The surface covered by this nanobody was a largely hydrophobic patch on an archaeal MIP18 family-like domain-containing protein. Two helical stretches and their neighbouring loops formed it, with a few charged side chains among the nonpolar ones. Every complex described here was a computer model, and every binding outcome a prediction drawn from such models.

The target sequence was: MTTLEDEVFSRLRSIRDPVSGAPAIPLLLTVNVQDLGDGLVRIVISPRDPYSPTLLSYAEAVKSVALKVAGVKKILIECRNHVMADLINMRLNQGP

The starting nanobody was: EVQLVESGGGLVQAGGSLRLSCVASGITISNDLLAWYRQPPGNERDWVATILYEATKYADSVKGRFTVSRDNAKNTLYLQMNSLEPEDTATYYCWDLERPIWGQGTLVTVSS

Predicted structure:
Amino acid sequence: MTTLEDEVFSRLRSIRDPVSGAPAIPLLLTVNVQDLGDGLVRIVISPRDPYSPTLLSYAEAVKSVALKVAGVKKILIECRNHVMADLINMRLNQGP
Amino acid sequence: EVQLVESGGGLVQAGGSLRLSCVASGITISNDLLAWYRQPPGNERDWVATILYEATKYADSVKGRFTVSRDNAKNTLYLQMNSLEPEDTATYYCWDLERPIWGQGTLVTVSS
């Protein structure tokens, strides 16, 4: 039986670097997926390059893909280990 | 077509100042997470500064000397560079973290 965490993680592995075509996970970033219940899923992202110019784009793709998984209603997303993490997290958590 | 066009680079003596501009077309950058990167000759691209709304963040090597800002009416990102040092020599790129497109950059050469 597949857990929601496993299903979300499996779907996230489809994300590619749009420039190189390489798999983003785990080559460019790692993710930790936590099912908090009632459709709430927490995802923590850590890039391999702490200066990555593309981290925000990947974080948005992660959120978009995860929201499409059946059973997911809301994503709490957090980027870590990046020089711009606080500003990226501010941007990711704006609006509805 | 989305374009970011950097300008304002040139040759300057150590201790001098320059202001770089980055004009965006095809998008509005007023609410975007924006950054300056630089590529020193023969080296990899380094992060310089970031702005989101009024919040700014700087690399330790430029803190206190460089100021990032933007003019939303002109759809333009700026980098004011003061107290320039030879190690600041690089091609400077603006970057919209929401759009993975690099411009051609603008070359800054700081002579000792």
């Amino acid at each position: 039986m597949t857990t929601l965490e496993d299903e979300v993680f499996s779907r996230l592995r489809s994300i590619r670097d749009p420039v190189s075509g390489a798999p983003a996970i785990p080559l460019l970033l790692t993710v930790n997926v936590q099912d908090l219940g009632d459709g709430l899923v927490r995802i923590v992202i850590s890039p391999r390059d702490p200066y990555s110019p593309t981290l925000l784009s990947y974080a948005e793709a992660v959120k978009s893909v995860a929201l499409k998984v059946a059973g997911v209603k809301k994503i709490l997303i957090e980027c870590r280990n990046h020089v711009m993490a606080d500003l990226i997290n501010m941007r990711l958590n704006q609006g509805p | 077509e989305v374009q970011l066009v950097e300008s304002g680079g040139g040759l300057v003596q150590a201790g001098g100042s320059l202001r770089l501009s980055c004009v965006a077309s095809g998008i509005t950058i007023s609410n975007d997470l924006l950054a300056w990167y630089r590529q020193p000759p023969g080296n990899e691209r380094d992060w310089v500064a970031t702005i989101l709304y009024e919040a700014t963040k700087y690399a330790d090597s430029v803190k206190g000397r460089f100021t990032v800002s933007r003019d939303n009416a002109k759809n333009t990102l700026y980098l004011q560079m003061n107290s320039l040092e030879p190690e600041d020599t690089a091609t400077y790129y603006c970057w919209d973290l929401e759009r993975p497109i690099w411009g051609q950059g603008t070359l800054v050469t700081v002579s000792s």

Residues are numbered sequentially along each chain, without an antibody numbering scheme.

At the start, the binder's Tyr37, Trp95 and Trp102 gathered around the target's Pro53, while its Trp47 lay against target Tyr51, Val83 and Met84. Binder Leu33, Thr50, Leu52 and Leu97 covered nonpolar parts of the helices. Salt bridges joined binder Lys57 to target Asp86, and binder Glu98 to target Arg91. This design was the first baseline, the running best on which each mutant was built and against which it was judged. All replacements were in the binder.

The first mutant combined L33I, A35S and L97K, and predicted affinity decreased sharply. Binder Leu33 had rested on target Leu56, Leu87 and Ile88, Leu97 on target Leu56 and Met84, and Ala35 had just grazed Met84. The mutant could not be placed reliably. A charged lysine beside such oily residues may have been costly, but the three replacements could not be separated.

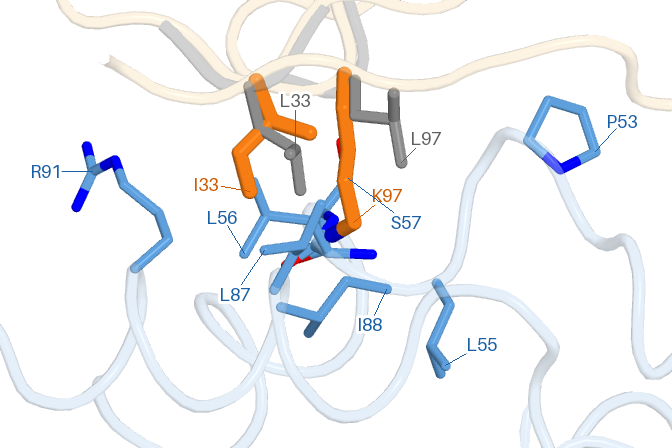
L97K and L33I, laid onto the baseline pose near target Leu56, Leu87 and Ile88, with old side chains gray, new ones orange and target residues blue. Each close-up shows one of several predicted models, with close polar atoms joined by dashes; a bond that most other predictions lack is treated as absent in the text.

L33N with L97A ranked far worse. Both binder leucines had touched the target's Leu56, and the mutant had no dependable position on the target. Making one polar while shortening the other perhaps removed too much hydrophobic cover at once.

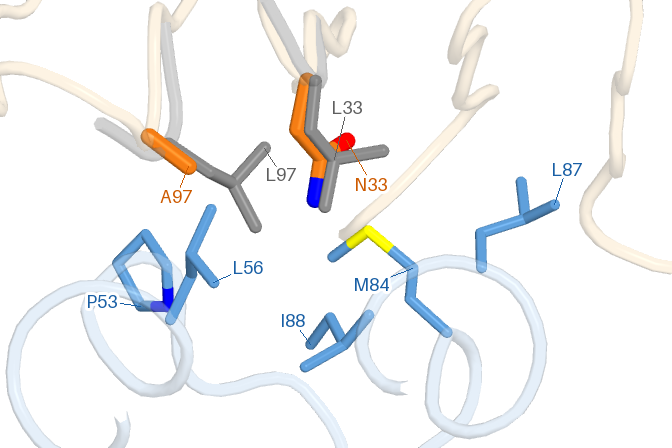
L97A and L33N, laid onto the baseline pose beside target Leu56, Met84 and Leu87.

Next came A55I and K57W, whose predicted effect was strongly negative. Binder Ala55 had scarcely reached target Leu87, but Lys57 had paired with target Asp86, leaned on Val83 and hydrogen-bonded to its backbone. The new complex was uncertain. Tryptophan cannot form that salt bridge, which offered one possible explanation.

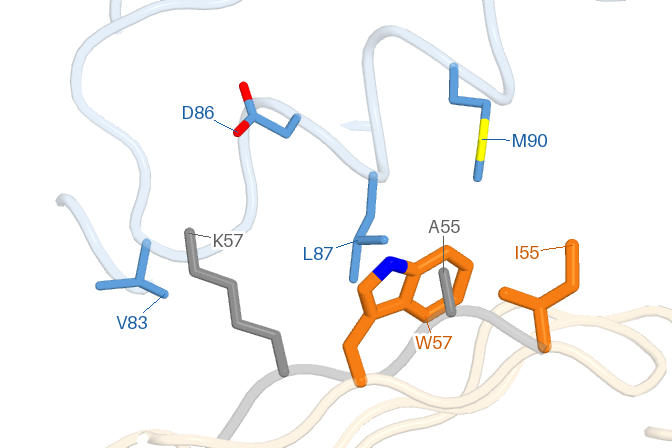
K57W and A55I with target Val83, Asp86, Leu87 and Met90.

The pair L33I and L52E was inferior by the score. Binder Leu52 had lain against the target's Met90 and Arg91. Although glutamate could in principle pair with that arginine, the mutant gave no trustworthy arrangement in which to see it.

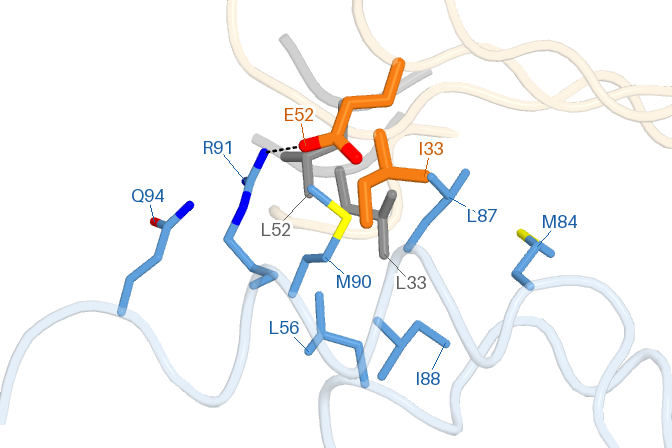
L33I and L52E near target Leu87, Ile88, Met90 and Arg91.

With N31S, L33I and L52V, predicted affinity decreased. Binder Ser31 made a backbone hydrogen bond to target Arg91, which Asn31 had only brushed. Ile33 traded target Leu56 for Arg91, and Val52 met target Leu87 instead of Met90 and Arg91. Binder Tyr53 also lost its hydrogen bond to target Gln94. Even these conservative replacements rearranged the contacts, suggesting that shape mattered as well as hydrophobicity.

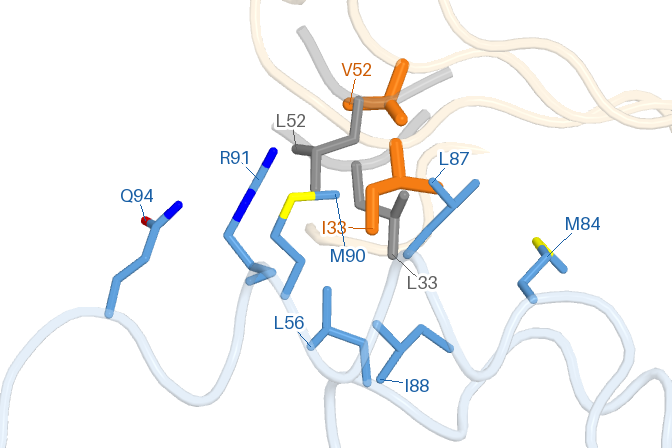
L33I and L52V among target Leu56, Leu87, Met90, Arg91 and Gln94.

L33F and T50Q together were predicted to be very harmful. Binder Thr50 had sat on target Met84 and Leu87, sharing the latter with Leu33. Two larger side chains may have crowded this spot, though the mutant's placement was too doubtful to tell.

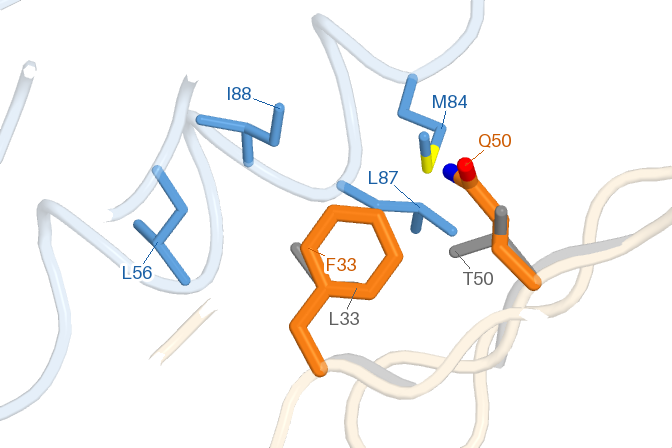
L33F and T50Q, laid onto the baseline pose by target Met84, Leu87 and Ile88.

A mutant carrying T50I, L52R and E98D ranked much worse, and its binding mode was unresolved. Binder Leu52 and Glu98 had both touched the target's Arg91. An arginine at binder position 52 could repel that residue, while the shorter aspartate might struggle to keep the salt bridge.

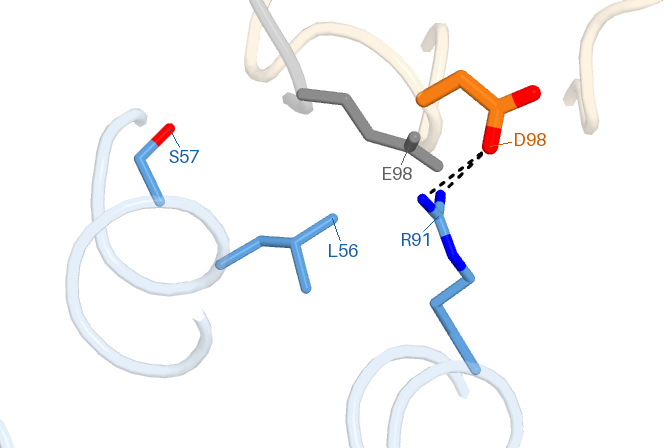
E98D with target Leu56, Ser57 and Arg91.

For L33V, W95V and E98M, the predicted effect was negative. Binder Trp95 had covered target Pro53 and hydrogen-bonded to its backbone, whereas Val95 made no lasting contact. Val33 kept target Leu56 and reached Arg91, but left Leu87 and Ile88. Met98 still touched target Leu56 and Arg91, without the salt bridge. Removing the negative charge near target Glu60 apparently did not make up for these losses.

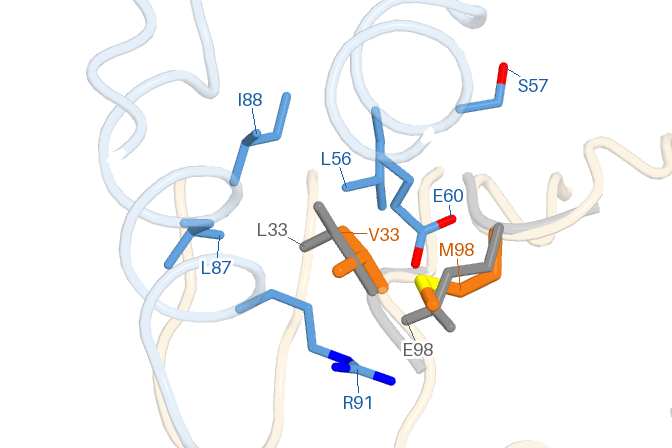
E98M and L33V near target Leu56, Glu60, Ile88 and Arg91.

L52K with Y53G was far inferior by the score. Binder Leu52 had covered target Met90 and Arg91, and Tyr53 had hydrogen-bonded to target Gln94. No reliable complex emerged. Lysine brought a like charge toward Arg91 and glycine removed the bonding side chain, so either could have contributed.

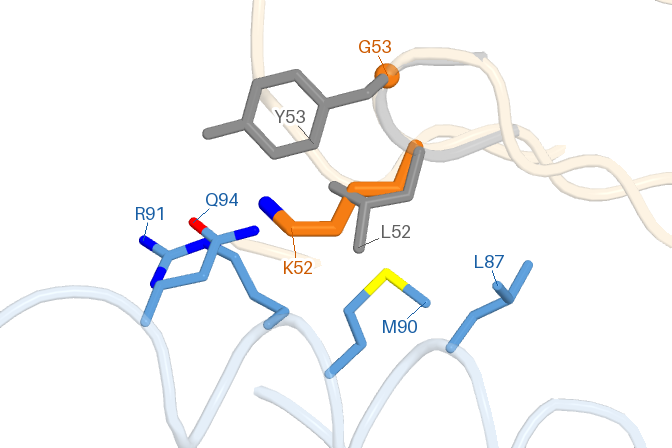
L52K and Y53G, laid onto the baseline pose beside target Met90, Arg91 and Gln94.

After L33A and L52V, predicted affinity decreased steeply, and the binder's position became unclear. Both replacements trimmed leucines that had covered the target helix running from Leu87 to Arg91, plausibly leaving too little nonpolar surface against it.

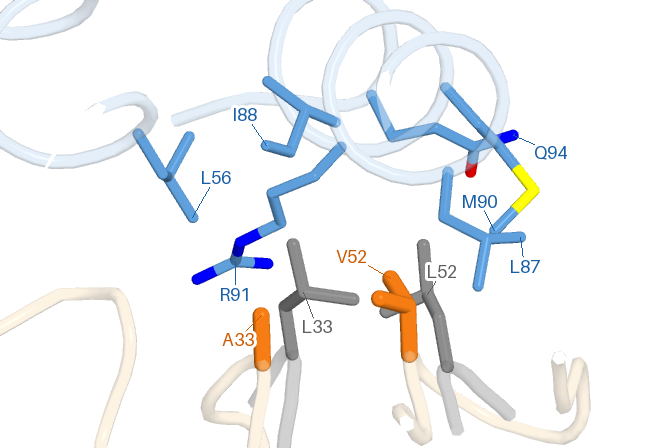
L52V and L33A with target Leu87, Ile88, Met90 and Arg91.

The combination of A35Y, Y53N and L97V ranked far worse. It put a large ring where binder Ala35 had been near target Met84, shortened the partner of target Gln94, and reshaped a side chain on target Leu56. Crowding by the tyrosine was conceivable, but without a credible model the cause stayed open.

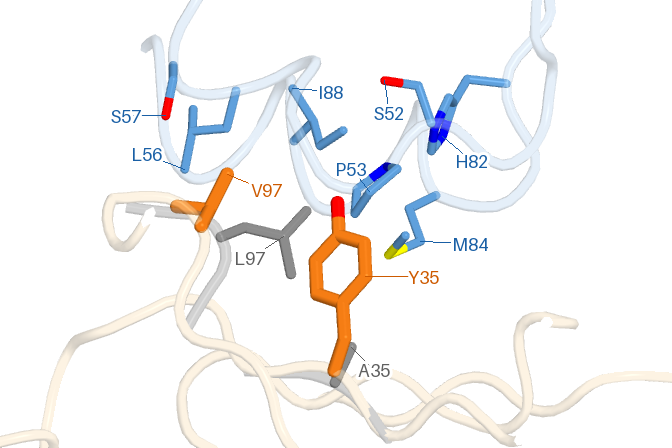
L97V and A35Y, laid onto the baseline pose near target Pro53, Leu56 and Met84.

T50F and A55I were tried together, and predicted affinity increased. Where binder Thr50 had touched target Met84 and Leu87, Phe50 spread across target Tyr51, His82, Val83 and Met84. Ile55 made real contact with Leu87, which alanine had hardly reached. Binder Trp95 gained target Val19, while Leu33 lost Leu87 and Leu52 lost Met90. Added hydrophobic contact probably helped, though neither replacement could be credited alone. Both were carried into the new baseline.

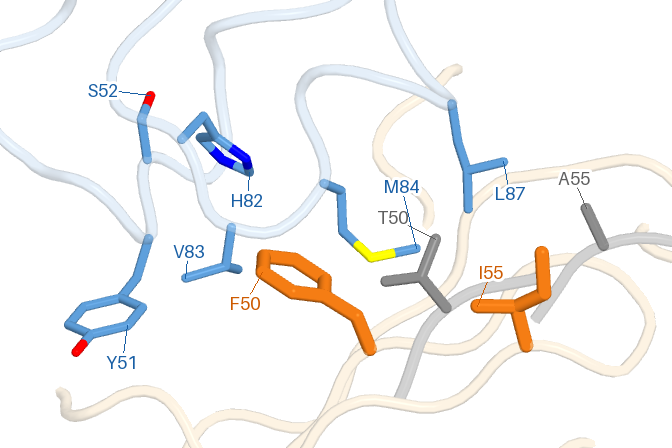
T50F and A55I with target Tyr51, His82, Val83, Met84 and Leu87.

On that baseline, L33F with F50R was predicted to be strongly harmful. Binder Leu33 had by now been resting on target Met84 and Ile88, with Phe50 also on Met84. The mutant could not be positioned with confidence. Extra bulk and a new charge around that methionine may have been too much together.

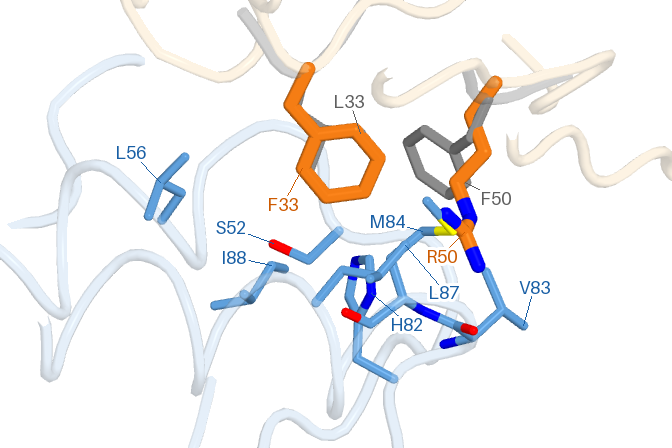
F50R and L33F, laid onto the baseline pose near target His82, Val83, Met84 and Ile88.

F50Y plus L97V ranked much worse and left the complex ill defined. Tyrosine added only a hydroxyl to the ring lying by target Val83 and Met84, and valine shortened a side chain that had touched target Pro53 and Leu56. The earlier contacts did not explain so large a drop.

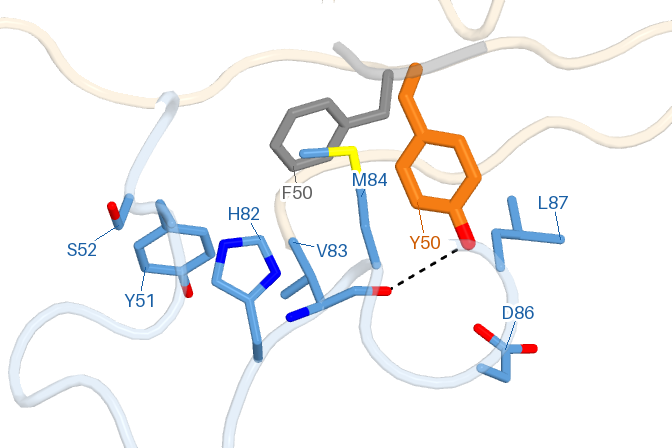
F50Y with target Tyr51, His82, Val83 and Met84.

With D32E, F50L and E98Q, the predicted effect was heavily negative. Binder Glu32, like the aspartate before it, only skimmed target Arg91. Leu50 retained just target Met84 from the ring's contacts. Gln98 stayed on target Leu56 and gained a backbone hydrogen bond to Ser57, but its link to Arg91 went from salt bridge to hydrogen bond. Binder Leu33 also lost target Ile88. The lost charge pair and thinner packing may both have counted.

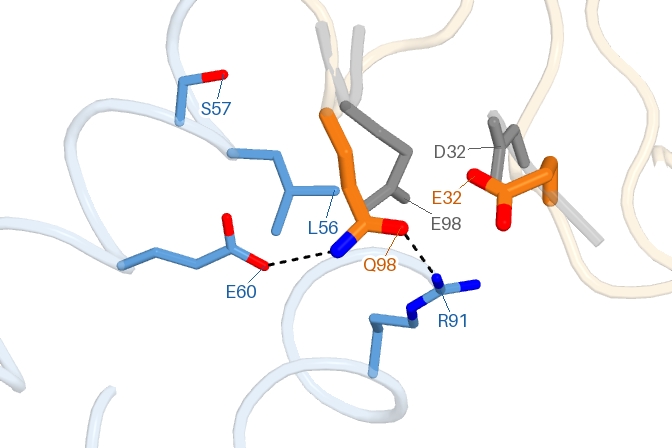
E98Q and D32E near target Leu56, Ser57, Glu60 and Arg91.

The mutant with L33N, L52K and W95N was greatly inferior by the score. The original binder side chains had covered target Met84 and Ile88, Leu87, and Val19 and Pro53, respectively. All three became polar, a likely poor match for those nonpolar partners, and no convincing arrangement was found.

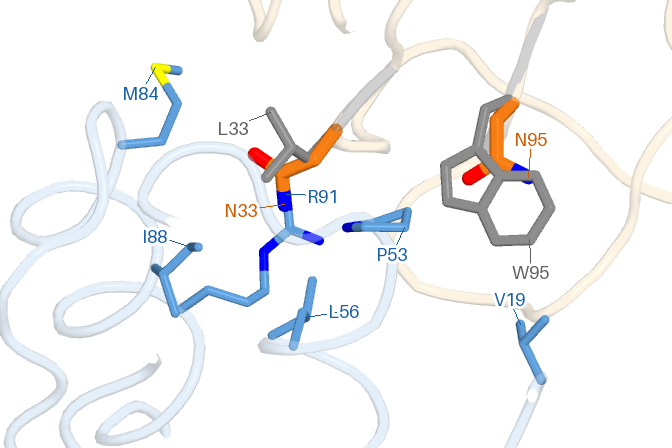
L33N and W95N, laid onto the baseline pose by target Val19, Pro53, Met84 and Ile88.

L97F and P100S decreased predicted affinity by a wide margin. Binder Phe97 touched target Pro53 and Leu56, as leucine had, so the ring found no new partner. Pro100 had rested on target Pro18, whereas Ser100 merely grazed Ser57. Binder Phe50 also lost target Tyr51, and Trp95 lost Val19. Added bulk or a looser CDR3 loop might have disturbed the fit.

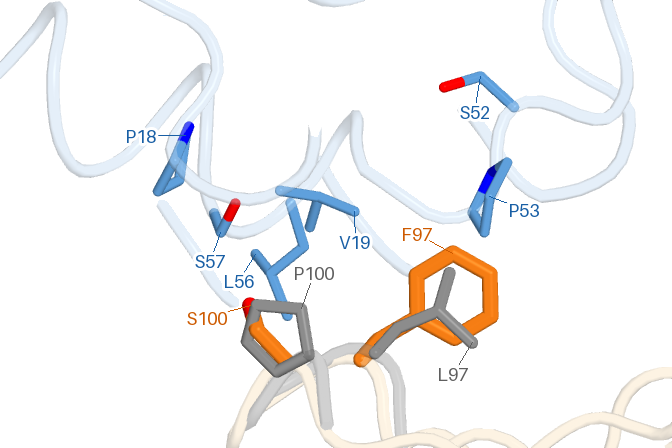
L97F and P100S with target Pro18, Pro53, Leu56 and Ser57.

F50R paired with W95F ranked worse. Binder Arg50 formed a salt bridge with target Asp86, hydrogen-bonded to the Val83 backbone and lay along Met84 and Leu87, but binder Lys57 lost its own bond to that backbone. Phe95 kept target Pro53, yet lost Val19 and, lacking the indole nitrogen, the hydrogen bond to Pro53. The new polar contacts apparently did not outweigh the losses.

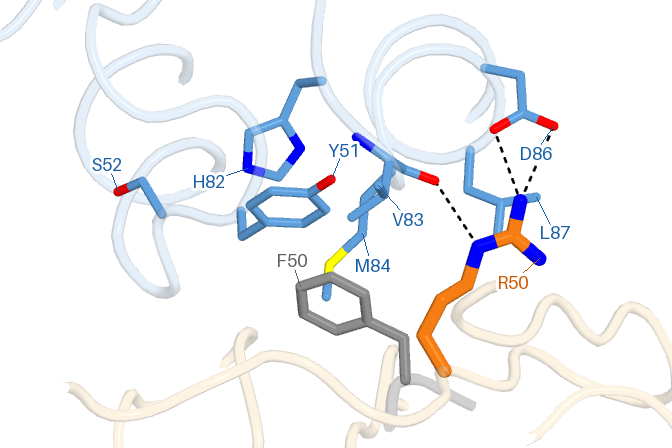
F50R with target Val83, Met84, Asp86 and Leu87.

For F50T, L97A and R99H, the predicted effect was positive. Binder Thr50 gave up the ring's wider reach and returned to target Met84 and Leu87. Ala97 kept target Leu56 but lost Pro53, and neither Arg99 nor His99 held a steady contact. Elsewhere, binder Leu33 regained target Leu87, Ile55 reached Met90, and Lys57 recovered its salt bridge with Asp86. Smaller side chains may have let the binder settle against that helix, though no replacement was isolated. Since L97A had also appeared in a poor mutant alongside L33N, its value seemed to depend on its company. All three replacements were kept.

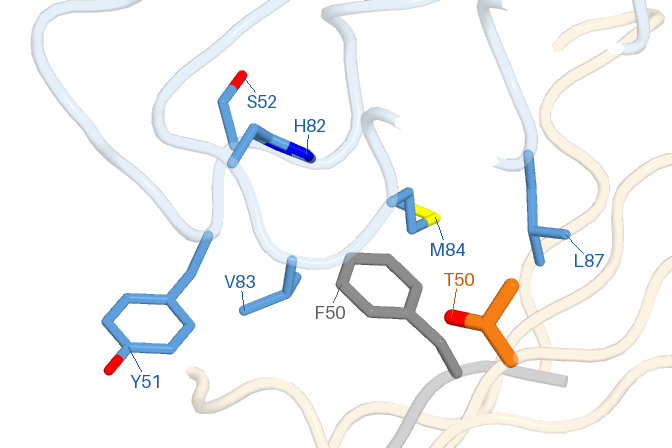
F50T with target Tyr51, Val83, Met84 and Leu87.

That mutant was the best design overall. It ranked far better than the start, and its modelled interface was moderately confident. With position 50 back to threonine, the net replacements were A55I, L97A and R99H.

The final sequence was: EVQLVESGGGLVQAGGSLRLSCVASGITISNDLLAWYRQPPGNERDWVATILYEITKYADSVKGRFTVSRDNAKNTLYLQMNSLEPEDTATYYCWDAEHPIWGQGTLVTVSS

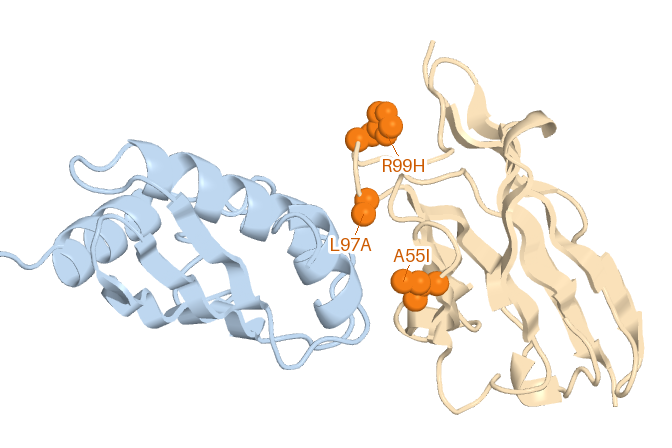
The whole final complex, with the target pale blue, the binder pale orange and side chains that differ from the start as orange spheres.

What the predictions favored on this target was well-fitted nonpolar cover with a charge pair on either side. At the centre, binder Leu33 spanned target Leu56, Met84, Leu87 and Ile88, and every mutant that changed it ranked worse. Binder Leu52 and Ile55 added aliphatic contact with target Leu87, the isoleucine also reaching Met90. Around the target's Tyr51 and Pro53, the models favored the binder's aromatic Tyr37, Trp47, Trp95 and Trp102, with Tyr37 and Trp95 also hydrogen-bonding to the target backbone. Of these, only Trp95 was ever varied.

The preferred charges were binder Lys57 opposite target Asp86 and binder Glu98 opposite target Arg91, despite the nearby Glu60. Binder position 50 accommodated threonine or phenylalanine, and position 97 leucine or alanine, depending on the other residues present. The predictions argued against putting charge at binder positions 52 or 97, giving up Leu33 or Trp95, or disturbing either salt bridge. Because replacements always came in groups, these preferences remained inferences about combinations of residues.